# Side-chain changes at an antibody interface with a Bacillota HPt domain

The site on this histidine-containing phosphotransfer (HPt) domain protein from Bacillota mixes aromatic rings with acidic and neutral polar groups, spread over helices and loops. A binder must cover the rings without stranding the charges and hydrogen-bonding groups beside them.

Target sequence: MGLIENVFFLDTEAGLAYCGDDEELYGEILEEYVEANHLEKLEKLFVEKNWPDYQINIHAVKSSSKTIGAFELYEHAMALERACKDSDTEYILLNHADVMEEYRHMVSNIKEALSED

Starting antibody Fv: VH: DVQLQESGPSLVKPSQTLSLTCSVTGDSKSIGFMSWIRKFPGNRLEYMGYVNSSGLTYYNPSLKSRISITRDTSKNQYYLDLNSVTTEDTATYYCANMRRQYWGQGTLVTVSA VL: DIVLTQSPATLSVTPGNSVSLSCRASQSVYKNLHWYQQKSHESPRLLIKAASTLESGIPSRFSGSGSGTDFTLSINSVETEDFGMYFCQQSSSFNLTFGGGTKLEIK

Here is the predicted structure of the unmutated complex.
Amino acid sequence: MGLIENVFFLDTEAGLAYCGDDEELYGEILEEYVEANHLEKLEKLFVEKNWPDYQINIHAVKSSSKTIGAFELYEHAMALERACKDSDTEYILLNHADVMEEYRHMVSNIKEALSED
Amino acid sequence: DVQLQESGPSLVKPSQTLSLTCSVTGDSKSIGFMSWIRKFPGNRLEYMGYVNSSGLTYYNPSLKSRISITRDTSKNQYYLDLNSVTTEDTATYYCANMRRQYWGQGTLVTVSA
Amino acid sequence: DIVLTQSPATLSVTPGNSVSLSCRASQSVYKNLHWYQQKSHESPRLLIKAASTLESGIPSRFSGSGSGTDFTLSINSVETEDFGMYFCQQSSSFNLTFGGGTKLEIK
């Protein structure tokens, strides 16, 4: 099992703790993270300026990122969610692209790590 | 076992493009995520960027306007291009898979007029 | 950029004594902090991953601790083959960064 070694960009100690130290379950959660990929929907909602649905989807990114130990993305997604709640659309407009790029790399690199296992 | 080997010129003139190749040999089933790292005189290390198995690239922002990292899957080779070099780009260049901890031995590139 | 500040810059030690090397991050990197050794004319070698996990094949005299912003590499009973450069490196961001290094040299 080389999965833990393959995801050096995650806090796997925290992610495993969430899974009761069950490495097989952690792998399943990572697979779900990749399959649930909210990127395309968030990009569409951003263009539409549909902030209520954007908030729902960025909340999912925030929560799932925390679960797997992707804490930098968790914090960035949390800031976008907070901006939705506060109607701070300027923050969303300024930061959306960078957070989506971070999310895209996260999904792609997790997907690669799972295939190397 | 997997082995990485950097190759390319040891001397490059200012304003030219530095081009290096990382060749992968051995059992390479687990090779994907390939990074470039350089060590400056004075022993400072700088992460330059990566390309993953899907072709997605990430570049150090300080280099983003000058750097390109690519791959040729049929040759199992990875490439670094650094444009418009100056003497400050003089360094030992490494390719590495930092997940599996395979490192090339490094190649010294001197940038000098 | 996440800046990693290592101290001291140089550490002189008599073989057999123990040392601790410090790495401080400009923002939390959680447990995503790794330690490398690099000897003259060699490639970097991973010693400790995820702050405290000893890499396979690395002697047990090496240990790591910390989380968040403050990290320590400890070498218990330094041996002559341990002299060289030590770097911390973070992977919390895909913009990976290294610390400035600590040179471990014979006293």
């Amino acid at each position: 099992m080389g999965l833990i070694e393959n995801v050096f960009f995650l806090d796997t100690e925290a992610g495993l703790a969430y899974c009761g130290d069950d490495e097989e379950l952690y792998g399943e959660i990572l697979e779900e993270y990749v399959e649930a990929n909210h990127l395309e929907k968030l990009e569409k909602l951003f263009v539409e300026k549909n902030w209520p649905d954007y908030q729902i989807n960025i909340h999912a990114v925030k929560s799932s990122s925390k679960t797997i130990g992707a804490f930098e993305l968790y914090e960035h997604a949390m800031a976008l969610e907070r901006a939705c709640k506060d109607s701070d659309t300027e923050y969303i407009l300024l930061n959306h692209a960078d957070v989506m790029e971070e999310y895209r790399h996260m999904v792609s690199n997790i997907k690669e790590a799972l295939s190397e296992d | 076992d997997v082995q990485l080997q950097e190759s390319g010129p040891s001397l490059v003139k200012p304003s030219q493009t530095l081009s290096l190749t990382c060749s992968v040999t051995g059992d390479s089933k687990s090779i994907g995520f390939m990074s470039w790292i350089r060590k400056f005189p004075g022993n400072r290390l700088e992460y330059m960027g990566y390309v993953n198995s899907s072709g997605l690239t990430y570049y150090n922002p300080s280099l983003k306007s000058r750097i390109s990292i690519t791959r040729d899957t049929s040759k199992n080779q990875y490439y670094l291009d650094l444009n418009s070099v100056t003497t400050e780009d003089t360094a030992t260049y490494y390719c590495a898979n930092m997940r599996r901890q395979y490192w090339g031995q490094g190649t010294l590139v001197t940038v000098s007029a | 950029d996440i800046v990693l500040t290592q101290s001291p810059a140089t550490l002189s030690v008599t073989p057999g004594n123990s040392v601790s090397l410090s790495c401080r991050a400009s923002q939390s990197v959680y447990k995503n902090l790794h330690w490398y050794q690099q000897k003259s004319h060699e490639s970097p070698r991973l010693l400790i991953k995820a702050a405290s996990t000893l890499e396979s094949g690395i002697p047990s005299r090496f240990s790591g601790s910390g989380s968040g912003t403050d990290f320590t590499l400890s070498i218990n009973s330094v041996e002559t083959e341990d002299f060289g450069m030590y770097f911390c490196q973070q992977s919390s961001s895909f913009n990976l960064t290294f610390g400035g290094g600590t040179k471990l040299e014979i006293k």

All structures and outcomes below were computed, by predicting each complex and assessing its interface, and none was measured. Antibody residues are marked HC (heavy chain) or LC (light chain), and unmarked residues belong to the target. Numbering is sequential along each chain. Each variant was built on, and compared with, the current lead, the best design up to that point.

## The acidic edges and the Phe8 loop

The first variant carried HC Gly32→Lys and LC Lys49→His. Predicted affinity for the target worsened. HC Lys32, in CDR-H1, only grazed Glu112 and Glu116 and formed no salt bridge. In the framework, LC His49 packed against Phe8 but gave up the lysine's salt bridge to Glu5, as might be expected of a shorter, mostly neutral side chain. HC Phe33 also lost its contacts with Phe8, Asn109 and Glu112. The starting design remained the lead.

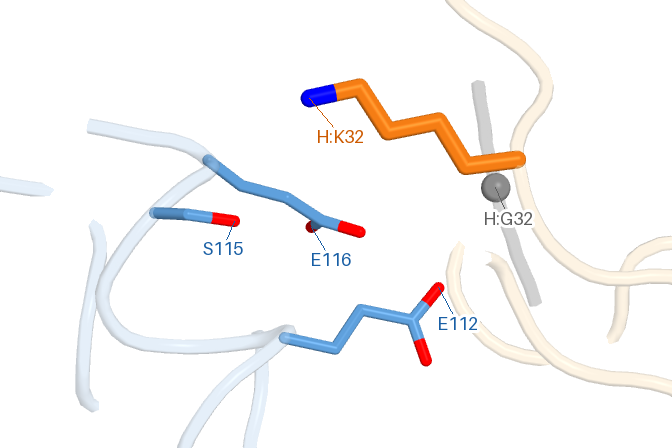
HC Gly32→Lys near Glu112, Ser115 and Glu116, with the old side chain gray, the new one orange and target residues blue. In every panel, a dashed line is a polar contact in that particular model; a bond that most other predictions lack is treated as absent in the text.

With HC Ser54→Asp, HC Arg99→Ala and LC Ser92→Phe, modelled affinity appeared higher than that of the current lead. HC Asp54 hydrogen-bonded to Ser108, and LC Phe92 packed on Phe71 and Glu72, where the serine had scarcely reached the target. HC Ala99, in CDR-H3, still touched Phe8 but surrendered the arginine's salt bridges to Glu112 and Glu116 and its hydrogen bond to the Asn6 backbone. The new contacts may have outweighed those losses, and all three changes were carried forward.

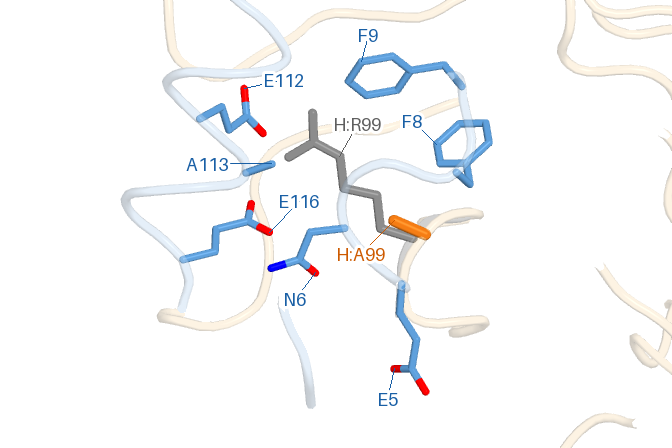
HC Arg99→Ala with Asn6, Phe8, Glu112 and Glu116.

For LC Asn32→Phe with LC Ser91→Tyr, weaker binding was computed. LC Phe32 extended the asparagine's packing on Asp11 to Leu10 and Phe71. LC Tyr91 lay against Phe8 and Phe9 but lost the serine's hydrogen bond to the Phe8 backbone. Added ring contact may not have compensated for that bond, and neither change was kept.

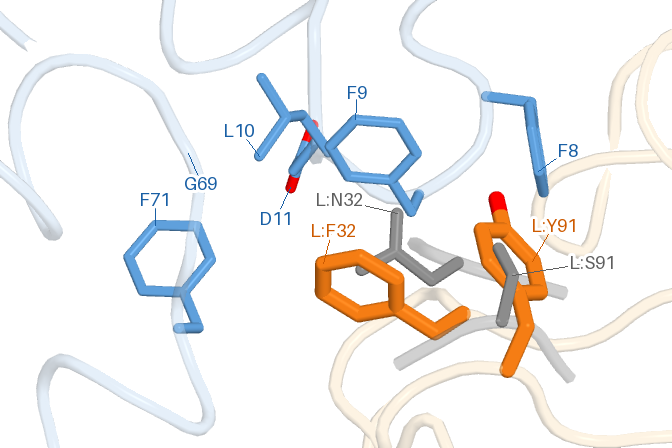
LC Asn32→Phe and LC Ser91→Tyr with Phe8, Phe9, Leu10, Asp11 and Phe71.

## The helix bearing His105 and Asn109

The predicted outcome of HC Tyr50→Arg was a large loss of engagement. The CDR-H2 tyrosine had packed on His105 and hydrogen-bonded to His105 and Asn109. The arginine variant could not be placed reliably on the target, so its contacts were unknown. A flexible cation is probably a poor substitute for a rigid ring that positions a hydroxyl.

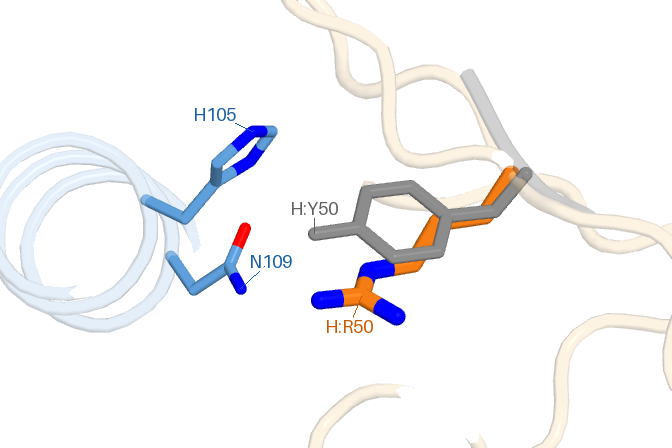
HC Tyr50→Arg with His105 and Asn109.

Relative to the current lead, HC Phe33→Trp with LC Phe92→Ser made the modelled interaction neither stronger nor weaker. HC Trp33 kept the packing on Phe8 and Asn109 and the backbone hydrogen bond to Glu112, and also reached Phe9. LC Ser92 lost the packing on Phe71 and Glu72, and LC Ser93 its hydrogen bond to Glu72. A gain and a loss may have cancelled, or both may have been minor. The lead stood.

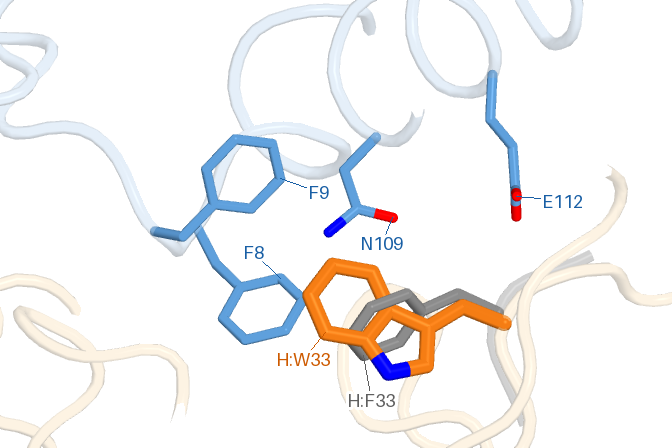
HC Phe33→Trp with Phe8, Phe9, Asn109 and Glu112.

Predicted affinity after HC Leu56→Gly and HC Thr57→Lys was greatly reduced. Glycine removed the leucine's packing on Arg104 and His105, while HC Lys57 supplied only a backbone hydrogen bond to His105. HC Tyr50 also lost its hold on His105, and HC Phe33 its hydrogen bond to Glu112. The leucine may help seat CDR-H2 on this helix, although the lysine could have shared the blame.

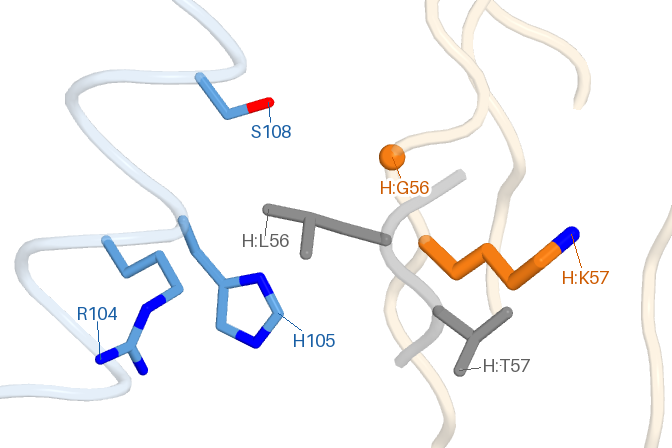
HC Leu56→Gly and HC Thr57→Lys with Arg104, His105 and Ser108.

## The Asn6–Asp11 segment

Another variant combined HC Ala99→Leu, HC Arg100→Ser and LC Tyr30→Ile. Computed affinity worsened. HC Leu99 packed on Phe8 as alanine had, whereas HC Ser100 lost the arginine's packing on Met1 and hydrogen bond to Asn6. LC Ile30 touched Phe71 and Asp11 but had no hydroxyl to bond with Glu75. The missing polar contacts were a plausible cause, and the changes were dropped.

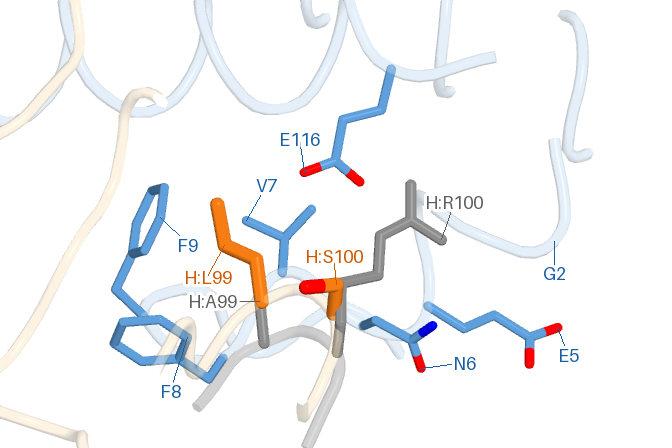
HC Ala99→Leu and HC Arg100→Ser with Glu5, Asn6, Val7 and Phe8.

With HC Phe33→Met alone, predicted affinity rose above that of the current lead. Methionine made the same contacts as the ring, packing on Phe8 and Asn109 and bonding to Glu112 through its backbone. The differences lay elsewhere: HC Met98 now packed on Phe8, and the LC Lys31 backbone hydrogen-bonded to Asp11. A flexible hydrophobic side chain may have let the surrounding loops settle more closely. This variant became the lead.

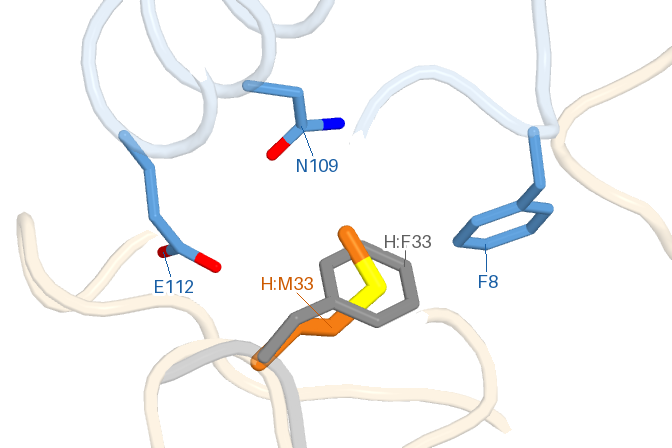
HC Phe33→Met with Phe8, Asn109 and Glu112.

Essentially unaltered binding was computed for the reversion HC Ala99→Arg. Arginine packed on Asn6 and Phe8, as alanine did, and also on Ala113, but its earlier salt bridges did not return. The position thus seemed to need no charge, and the earlier gain probably owed more to the changes that accompanied the alanine. HC Ala99 was retained.

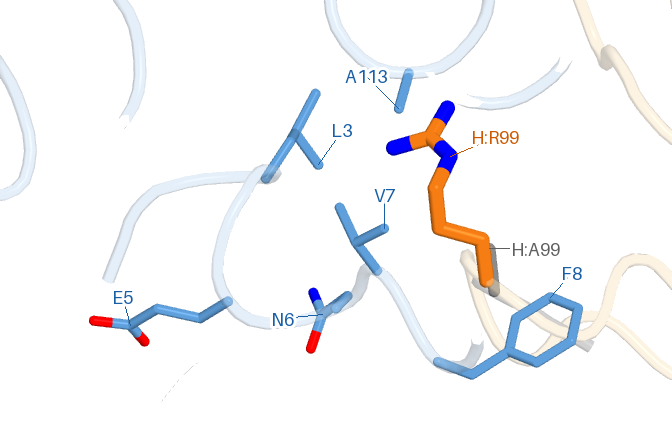
HC Ala99→Arg with Asn6, Phe8 and Ala113.

Together, LC Asn32→Tyr, LC Phe92→Ile and LC Leu96→Met produced a large loss in predicted engagement. LC Tyr32 packed on Leu10 and Asp11 but lost the asparagine's hydrogen bond to the Asp11 backbone, and neighbouring LC Lys31 lost its bond to Asp11 and its packing on Glu13. LC Ile92 no longer covered Phe71 and Glu72, while LC Met96 gained packing on Phe8. An aromatic residue at LC position 32 had again accompanied a decline, though never on its own.

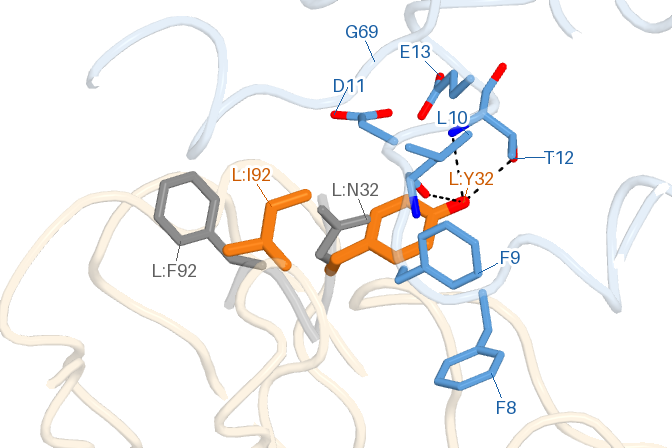
LC Asn32→Tyr and LC Phe92→Ile with Phe9, Leu10, Asp11 and Glu13.

## CDR-H2 at Ser108 and Asn109

HC Asn52→Gln with HC Leu56→Trp made the modelled interaction far weaker than the current lead's. The asparagine had hydrogen-bonded to Ser108 and Asn109, and the leucine had rested on Arg104 and His105. No dependable binding arrangement emerged for the variant. Both replacements were larger, so crowding against the helix was a possible explanation.

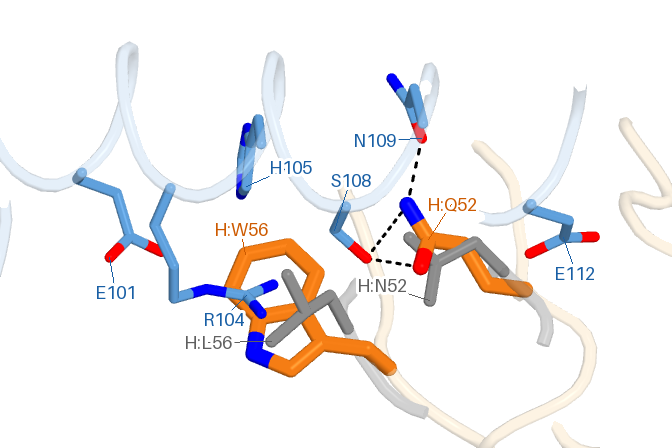
HC Asn52→Gln and HC Leu56→Trp with Arg104, His105, Ser108 and Asn109.

After HC Asn52→Gly alone, predicted affinity was sharply reduced. Glycine made no hydrogen bonds to Ser108 or Asn109 and merely brushed Glu112, on which HC Ser53 also ceased to pack. Taken with the glutamine variant, this suggested that the helix suits an amide with exactly the reach of asparagine.

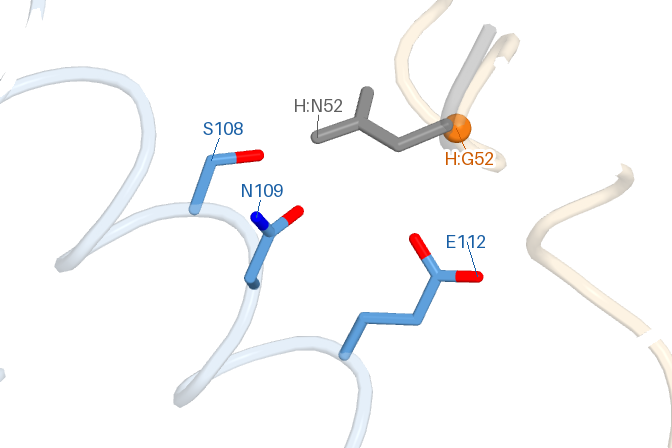
HC Asn52→Gly with Ser108, Asn109 and Glu112.

## The aromatic patches facing CDR-H3 and CDR-L3

HC Met98→Lys was paired with LC Phe92→Arg. Modelled affinity worsened. HC Lys98 formed salt bridges with Glu112 and Glu116, and LC Arg92 with Glu72 and Glu75. In exchange, they gave up packing on Phe8 and Phe71, respectively, and HC Ala99 came away from Asn6 and Phe8. Ion pairs must compete with water, and these apparently did not repay the lost nonpolar contact.

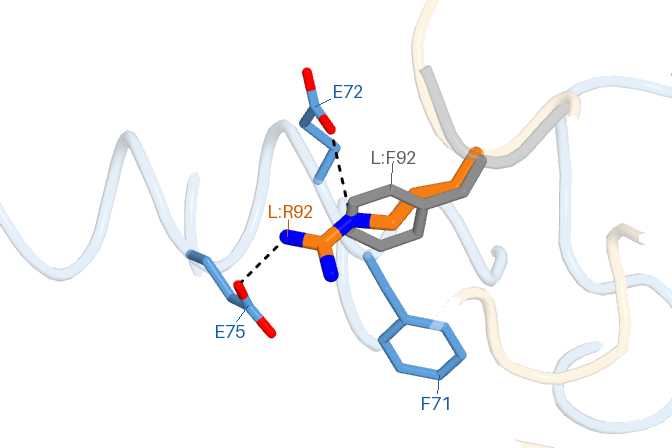
LC Phe92→Arg with Phe71, Glu72 and Glu75.

The variant bearing HC Tyr50→Leu, HC Met98→Tyr and LC Leu96→Phe had a far lower predicted affinity than the current lead. Its position on the target was too uncertain to assign contacts. Leucine could not have made the tyrosine's hydrogen bonds to His105 and Asn109, and the new rings, both replacing residues beside Phe8, may have caused crowding. The result agreed with the earlier sensitivity of HC Tyr50 without isolating it.

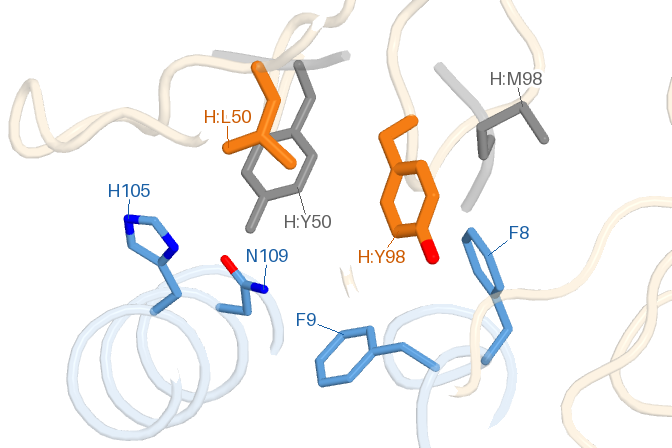
HC Met98→Tyr and HC Tyr50→Leu with Phe8, Phe9, His105 and Asn109.

Binding computed for HC Met98→Leu was about the same. Leucine packed on Phe8 just as methionine had, suggesting that either medium-sized nonpolar side chain could serve. Methionine stayed in the lead.

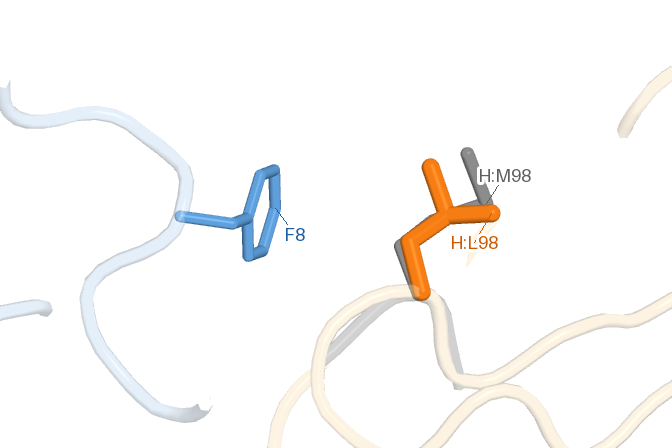
HC Met98→Leu with Phe8.

The outcome of HC Gly32→Leu, HC Ala99→Asn and LC Phe94→Leu was a loss of predicted engagement. HC Leu32, like glycine, hardly reached Glu112 and Glu116. HC Asn99 traded packing on Asn6 and Phe8 for contact with Val7 and a hydrogen bond to the Phe8 backbone. LC Leu94 kept His105 but lost Phe9 and Met106, so the broader ring may be needed to span loop and helix.

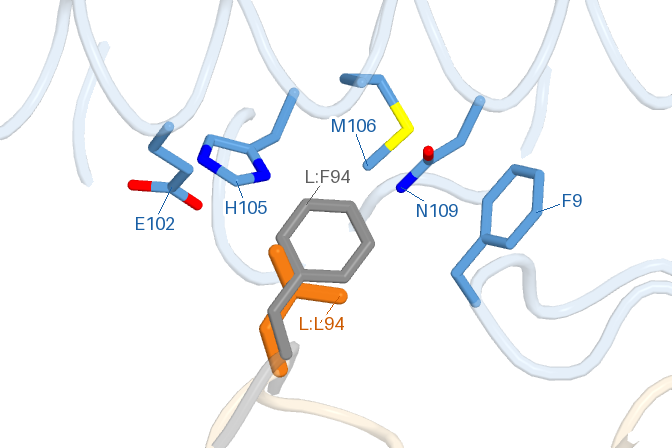
LC Phe94→Leu with Phe9, His105 and Met106.

## Light-chain contacts from Glu5 to Asp11

Relative to the current lead, LC Asn32→Gly left the modelled interaction about as strong. Glycine made no lasting contact, forfeiting the asparagine's packing and hydrogen bond at Asp11, and LC Lys31 lost its bond to Asp11 and its packing on Glu13. These contacts therefore seemed to contribute little, and their loss alone was unlikely to explain the variant with LC Tyr32. The lead was unchanged.

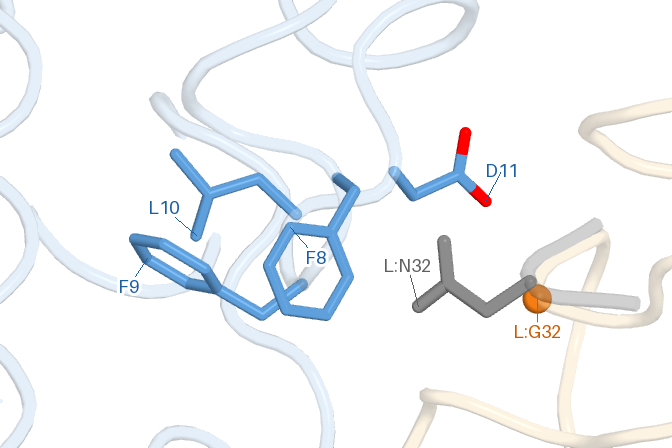
LC Asn32→Gly with Phe8, Phe9, Leu10 and Asp11.

Predicted affinity after LC Asn32→Leu and LC Lys49→Arg improved. LC Leu32 replaced the hydrogen bond to Asp11 with packing along Phe9, Leu10 and Asp11, perhaps fitting where the aromatic rings had been too bulky. LC Arg49 preserved the salt bridge to Glu5 and added packing against it. Their shares of the gain could not be separated, and both were kept.

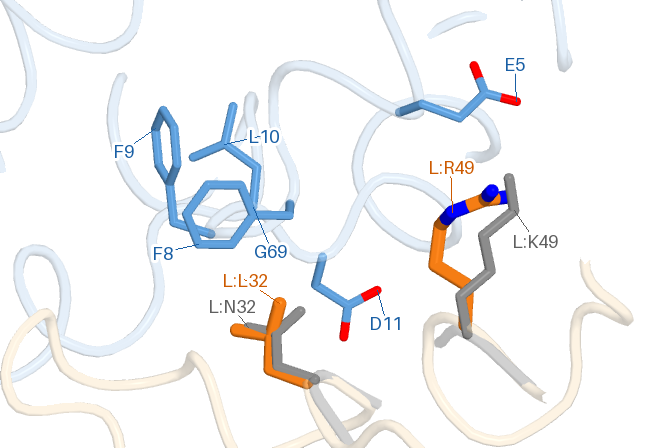
LC Asn32→Leu and LC Lys49→Arg with Glu5, Phe9, Leu10 and Asp11.

## The assembled interface

That variant was the best overall, with a confidently modelled interface and predicted binding far better than that of the starting design. It carried HC Phe33→Met, HC Ser54→Asp, HC Arg99→Ala, LC Asn32→Leu, LC Lys49→Arg and LC Ser92→Phe. In this complex, HC Asp54 also formed a salt bridge with Lys111.

Final sequence: VH: DVQLQESGPSLVKPSQTLSLTCSVTGDSKSIGMMSWIRKFPGNRLEYMGYVNSDGLTYYNPSLKSRISITRDTSKNQYYLDLNSVTTEDTATYYCANMARQYWGQGTLVTVSA VL: DIVLTQSPATLSVTPGNSVSLSCRASQSVYKLLHWYQQKSHESPRLLIRAASTLESGIPSRFSGSGSGTDFTLSINSVETEDFGMYFCQQSFSFNLTFGGGTKLEIK

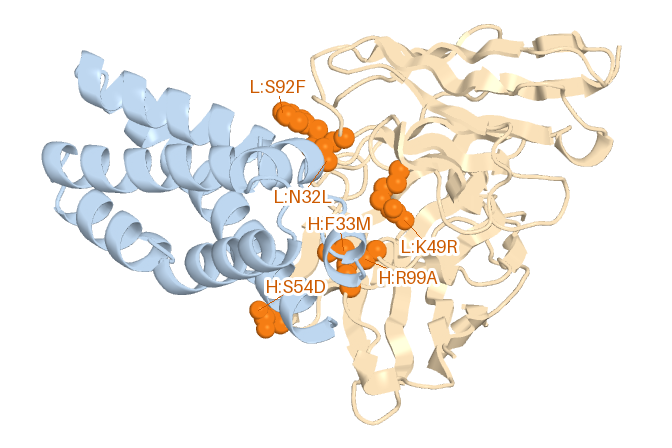
The final complex, with the target pale blue, the antibody pale orange and side chains that differ from the start as orange spheres.

## What the target asks of a binder

At the helix, the predictions favored precise polar contacts: HC Tyr50 against His105 and Asn109, and HC Asn52 against Ser108 and Asn109, with HC Leu56 packed alongside on Arg104 and His105. Every variant altering one of these positions fared far worse.

Along the Phe8–Asp11 loop, they favored nonpolar side chains of moderate size: methionine at HC 33, methionine or leucine at HC 98, and leucine at LC 32. HC 99 accepted alanine or arginine. Evidence from combined changes also supported keeping LC Ser91 for the Phe8 backbone, LC Phe94 for Phe9 and Met106, and LC Tyr30 for Phe71 and Glu75. Less firmly, it supported LC Phe92 on Phe71, HC Asp54 at Ser108 and Lys111, and a long cation at LC 49 for Glu5.

The predictions argued against shortening or lengthening HC Asn52 and, more tentatively, against aromatic rings at LC 32. Despite the many acidic residues at this site, they also disfavored trading packing on Phe8 and Phe71 for additional salt bridges.